The target is the 2-halobenzoate 1,2-dioxygenase small subunit from Alphaproteobacteria.

Target sequence: MTPTKEELIQFVLHECRLLDDCEYEQWLDLFLEDGMYWMPLDYQTEEEKLTTSLFYEDKLLLDTRIRRYAGDRTFSQQPKSRCQHLLQTPMVDSVDETKNEYKLYTPFQYVEYRLGETQTFSGWMRHTLSILDNKLKIKQKRIDLINSDAAHRSIQLFI

Starting minibinder sequence: MKLRLRKVRFISGDKTTVEEYDEALDEVEDYAEKNGFEIYSTMTLREGDEKRLVIDLIKEEEEN

All structures and binding effects here are computed rather than measured, so they may be mistaken.

## Trial 1: Strand 1 and helix 1

What do the binder swaps L3I and L25F do to the starting design?

They bring a predicted gain. On binder helix 1, Leu25 rests against target Arg68, while Phe25 also reaches target Leu61 and Thr64. The larger ring probably covers this face of the target helix better. Binder position 3 makes no lasting contact either way, so L25F is the likelier cause, though it is not tested alone. This design becomes the parent, the running best on which further swaps are made.

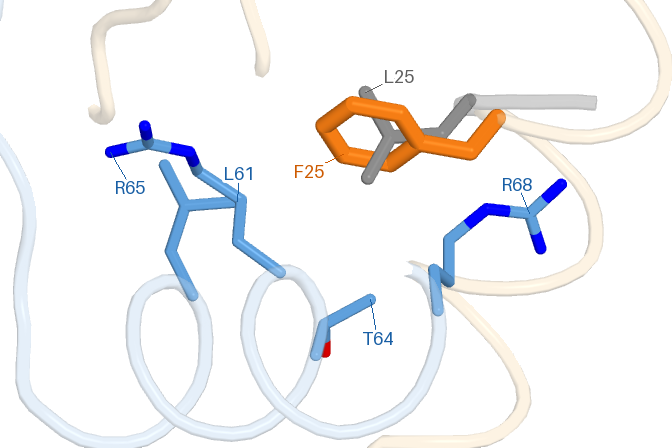
L25F beside target Leu61, Thr64, Arg65 and Arg68, with the old side chain gray, the new one orange and target residues blue. The close-ups each come from a single predicted structure, whose polar contacts are dashed; the text follows the consensus of the predictions, so the two can differ.

## Trial 2: Positions 22, 40 and 44

How do D22S, Y40L and T44V compare with the parent?

The predicted effect is about neutral, and the parent stays. Binder Ser22 hydrogen-bonds to target Arg68 but lacks aspartate's salt bridges to target Arg67 and Arg68. On binder strand 2, Leu40 adds contact with target His152, and Val44 with target Glu57 and Leu61, while binder Glu38 and Ser41 lose polar contacts. The extra packing may offset these losses.

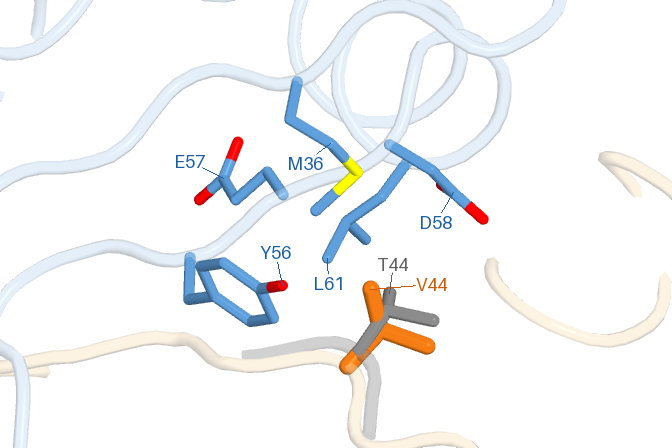
T44V among target Met36, Tyr56, Glu57, Asp58 and Leu61.

## Trial 3: Positions 22, 26 and 44

What follows from D22N, D26E and T44H?

The result is a large predicted loss, and the swaps are dropped. In the parent, binder Asp22 and Asp26 form salt bridges with target Arg68, and binder Thr44 pairs its backbone with target Tyr56. The variant cannot be placed reliably on the target. A bulky histidine might disrupt the strand pairing, but the altered acids could also contribute.

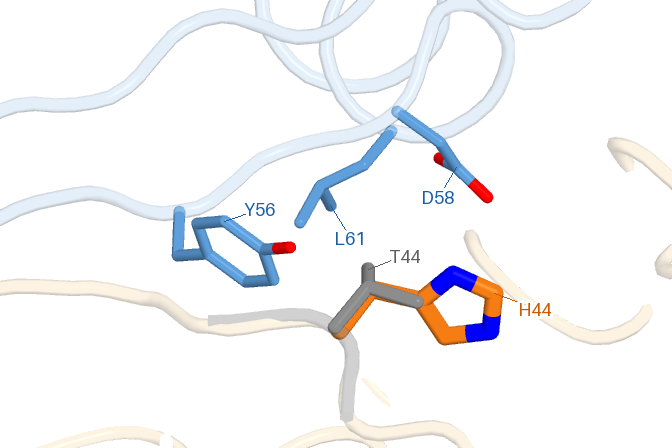
T44H laid onto the parent's pose, near target Tyr56, Asp58 and Leu61.

## Trial 4: Two nonpolar replacements

Do V18M and E47I change the prediction?

Hardly: the variant scores about level with the parent and is not kept. On binder helix 1, Val18 only grazes the target, whereas the longer Met18 lies against target Leu60, Asp63 and Arg67. Binder position 47 has no persistent contact before or after. Closer packing brings no evident benefit here.

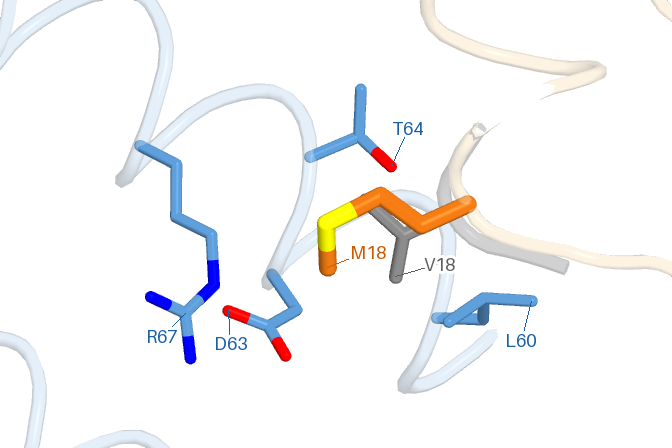
V18M facing target Leu60, Asp63, Thr64 and Arg67.

## Trial 5: Along strand 2

Where does a design with E38M and T44V land?

It shows no clear predicted change, so the parent remains. Binder Glu38 has a salt bridge to target Arg114 and a hydrogen bond to target Ser154, residues that Met38 merely brushes. Binder Val44, shaped like threonine but nonpolar, keeps the backbone pairing and adds contact with target Glu57 and Leu61. The swaps may cancel, or each may matter little.

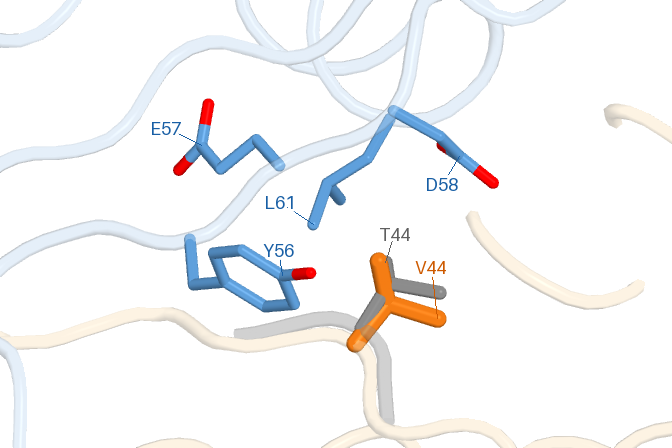
T44V next to target Tyr56, Glu57, Asp58 and Leu61.

## Trial 6: Two arginines and a ring

What happens with K7R, E38R and L45F?

This design scores above the parent and replaces it. Binder Arg38 gives up glutamate's salt bridge to target Arg114, but hydrogen-bonds to the backbone of target His152, lies along target Arg153 and still bonds to target Ser154. Its reach and hydrogen-bond donors may suit this loop. Binder Phe45 meets target Tyr56 as leucine does, and binder Arg7 skims target Thr51.

Elsewhere, binder Glu29 gains packing and a hydrogen bond with target Tyr69, binder Val18 settles against target Asp63, and binder Tyr21 loses its hydrogen bond to target Asp58. No single swap can take the credit.

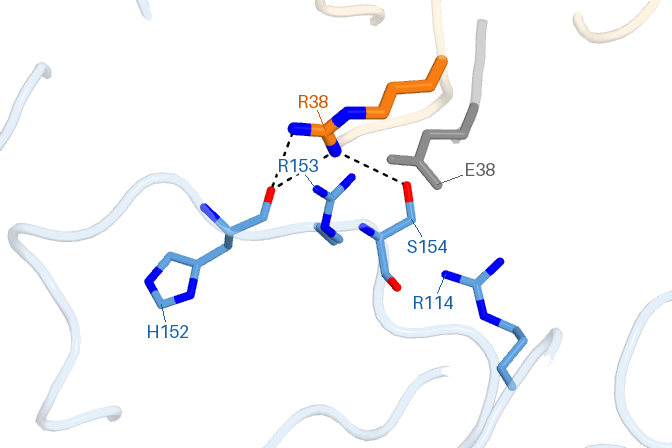
E38R with target Arg114, His152, Arg153 and Ser154.

## Trial 7: Positions 18, 41 and 53

How does the new parent respond to V18I, S41Q and L53R?

The predicted effect is strongly negative, and the parent is retained. Binder Val18 normally sits against the target helix, binder Ser41 against target Leu54, and binder Leu53 against target Leu61. No dependable arrangement emerges for the variant. Burying arginine's charge beside a leucine is a plausible cause, as is crowding from the other swaps.

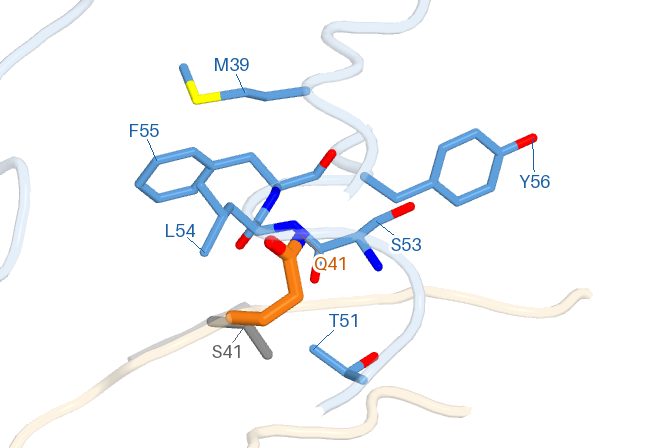
S41Q laid onto the parent's pose, near target Ser53, Leu54, Phe55 and Tyr56.

## Trial 8: A loop and strand 2

What is the effect of G13S, S41G and T44V?

The prediction is essentially unchanged, and none is carried forward. Binder Gly41, lacking a side chain, loses most of serine's contact with target Leu54, while binder Val44 again reaches target Leu61. Binder loop position 13 remains without a stable contact. T44V has now appeared in three neutral variants, suggesting that valine is tolerated.

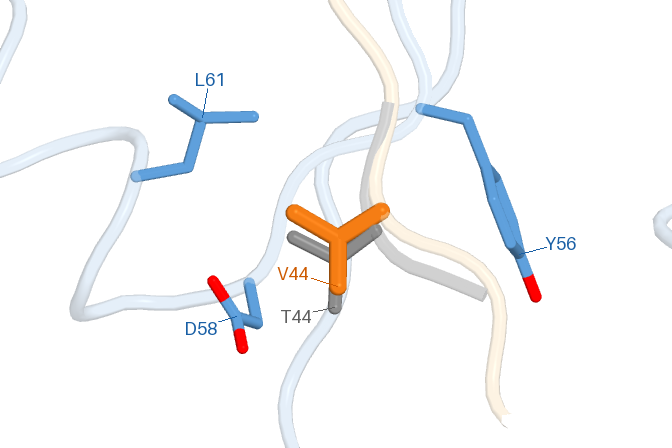
T44V alongside target Tyr56, Asp58 and Leu61.

## Trial 9: Three larger side chains

How do T16W, D22E and F25Y fare?

They score far below the parent and are discarded. Binder Trp16 makes less contact with target Leu60 than threonine does. At binder position 22, the longer acid leaves target Arg68 for target Arg67. Binder Tyr25 reaches target Tyr69 but loses target Leu61, perhaps because its hydroxyl fits poorly beside leucine. Any of these changes could contribute.

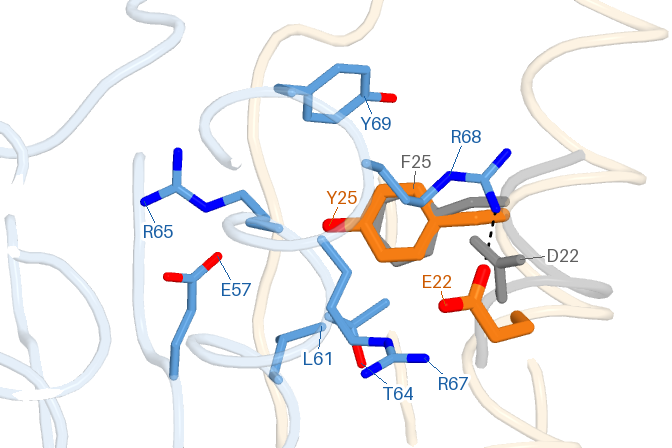
F25Y and D22E near target Leu61, Thr64, Arg67, Arg68 and Tyr69.

## Trial 10: Two acids replaced

What comes of D22Q and E60H?

A predicted loss follows, leaving the parent in place. Binder Gln22 hydrogen-bonds to target Arg68 and touches target Thr64, but cannot form aspartate's salt bridge. Binder Glu29 also loses target Tyr69, while binder position 60 has no regular partner either way. Lost charge may be only part of the explanation, since the variant with uncharged Ser22 holds level in trial 2.

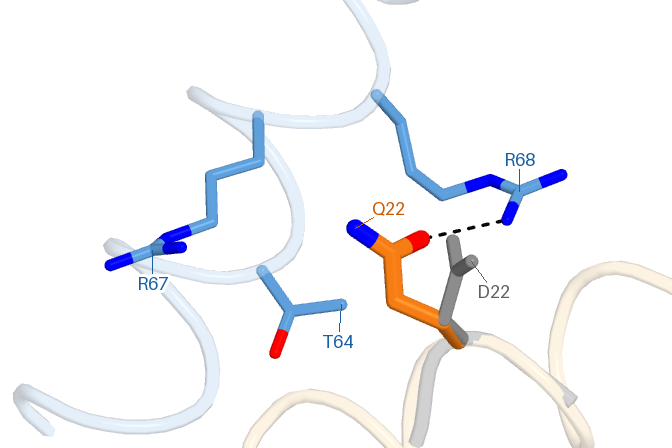
D22Q beside target Thr64, Arg67 and Arg68.

## Trial 11: Strands 2 and 3

How does the pair S41A and K51N perform?

Its predicted effect is negative, so it is not adopted. Binder Ala41 preserves the contact with target Leu54, but the shorter, neutral Asn51 loses the salt bridge from binder Lys51 to target Asp58. That missing charge pair is the likelier cause, although the swaps are not separated.

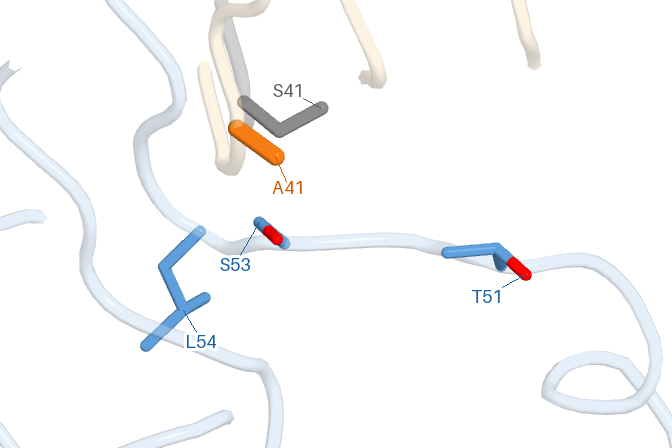
S41A near target Thr51, Ser53 and Leu54.

## Trial 12: Along helix 1

What do Y21E, D22G and E29S do together?

They produce a large predicted loss and are set aside. In the parent, binder Tyr21 covers target Leu60, Leu61 and Thr64, while binder Asp22 and Glu29 pair with target Arg68. The variant has no trustworthy docked structure. Presumably it suffers from placing charge on a nonpolar patch and removing the arginine's partners, and glycine may also loosen the helix.

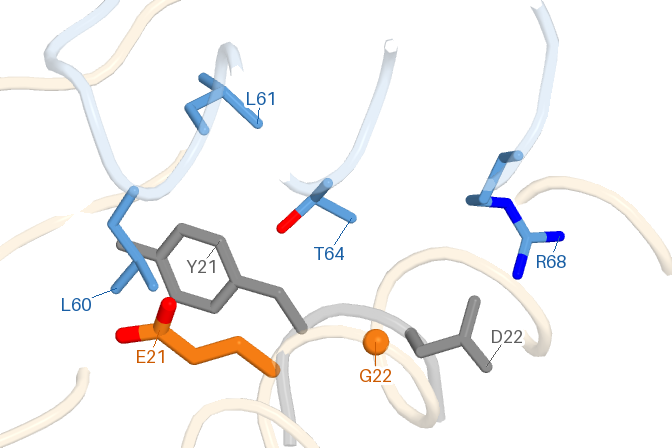
Y21E and D22G laid onto the parent's pose, with target Leu60, Leu61, Thr64 and Arg68.

## Trial 13: Positions 3 and 38

Where do I3M and R38I leave the design?

It scores below the parent, which stays. Binder Ile38 still touches target Arg153, but its side chain cannot make arginine's hydrogen bonds to target His152 and Ser154. Binder Thr16 and Glu29 also lose target Leu60 and Tyr69, respectively, and binder position 3 still has no lasting contact. The missing bonds may matter, though nonpolar Met38 is tolerated in the different setting of trial 5.

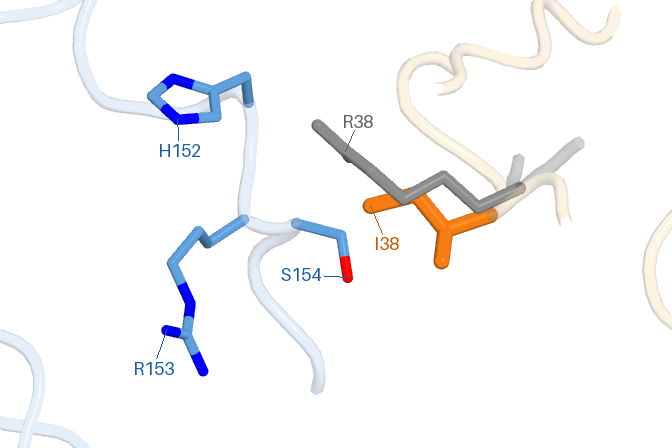
R38I beside target His152, Arg153 and Ser154.

## Trial 14: Along strand 1

What is predicted for I3D and R7W?

The predicted effect is negative, and neither swap is kept. Binder Trp7 loses arginine's faint touch on target Thr51, and binder position 3 has no steady contact in either form, so direct contacts explain little. Binder Thr16 and Glu29 again lose target Leu60 and Tyr69. Aspartate, a poor strand former, might unsettle the binder's own fold.

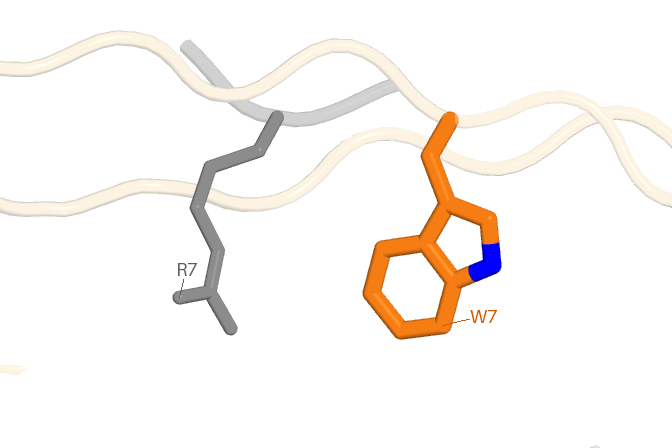
R7W with the parent laid onto the new pose, and no target residue close enough to draw.

## Trial 15: Three neighbors

What happens when R38D, I39Y and Y40M arrive together?

The design scores far below the parent and is dropped. It docks differently: this part of binder strand 2 leaves target Leu54 and the His152 to Ser154 loop. Binder Tyr39 now meets target Arg114, Leu115 and Gln156, binder Met40 meets target Phe75, and binder Asp38 makes only glancing contact. These new contacts apparently cannot replace the old arrangement.

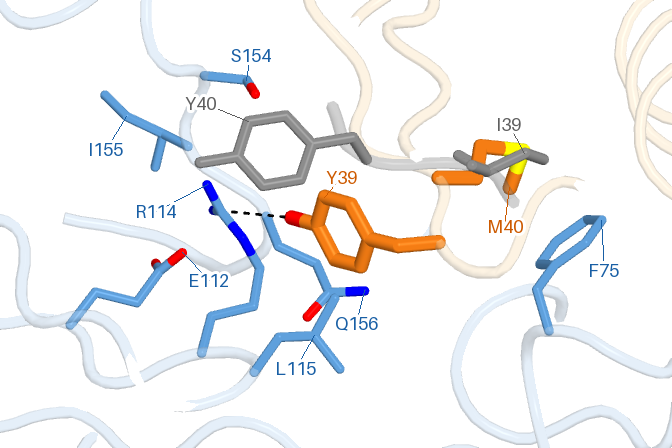
I39Y and Y40M with the parent laid onto the new pose, near target Phe75, Arg114, Leu115 and Gln156.

## Trial 16: Strands 1 and 3

How do R7K and I58F affect the design?

The predicted loss is large, and the parent stands. Binder Lys7 loses arginine's light contact with target Thr51, and neither residue at binder position 58 engages the target steadily. Yet the binder shifts, and its Glu29 loses target Tyr69. The direct contacts do not explain so large an effect; the bulkier ring may disturb the binder's internal packing.

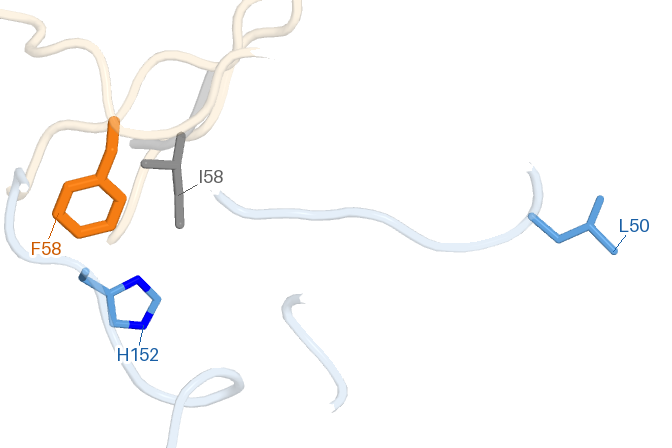
I58F with target Leu50 and His152.

## What the predictions favor

The best design comes from trial 6. It carries L3I, K7R, L25F, E38R and L45F, scores far above the start, and has a confidently predicted interface.

Final sequence: MKIRLRRVRFISGDKTTVEEYDEAFDEVEDYAEKNGFRIYSTMTFREGDEKRLVIDLIKEEEEN

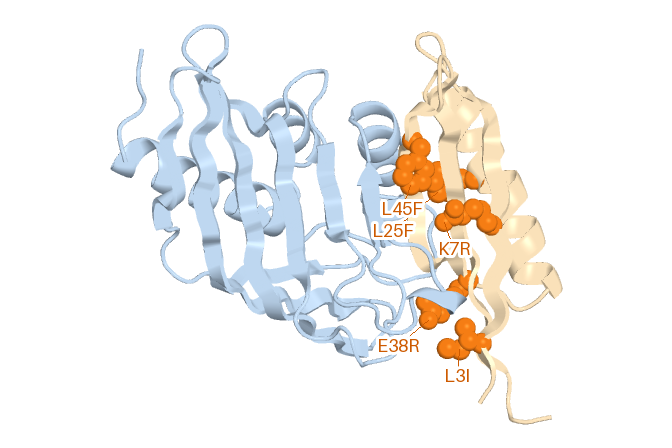
The whole final complex, with the target pale blue, the binder pale orange and side chains that differ from the start as orange spheres.

Against target Leu60, Leu61 and Thr64, the predictions favor aromatic and nonpolar side chains, supplied by binder Val18, Tyr21, Phe25 and Leu53. Complementary charges border this patch: binder Asp22, Asp26 and Glu29 surround target Arg68, and binder Lys51 meets target Asp58. Binder Glu29 also reaches target Tyr69, a contact missing from several lower-scoring variants.

Binder Thr42 and Thr44 pair through their backbones with the target strand at Leu54 and Tyr56. Small residues at binder position 41 and threonine or valine at 44 appear compatible with this pairing, while binder Met43 and Phe45 cover target Tyr56. At binder position 38, a long hydrogen-bond donor such as arginine appears to suit the target's His152 to Ser154 loop.

Because the swaps come in groups, the cautions are inferences. The predictions disfavor charge on the leucine patch, bulky residues at binder positions 41 and 44, stripping away the charged partners of target Arg68 and Asp58, and new charge or bulk at binder positions 3 and 58, which may support the fold.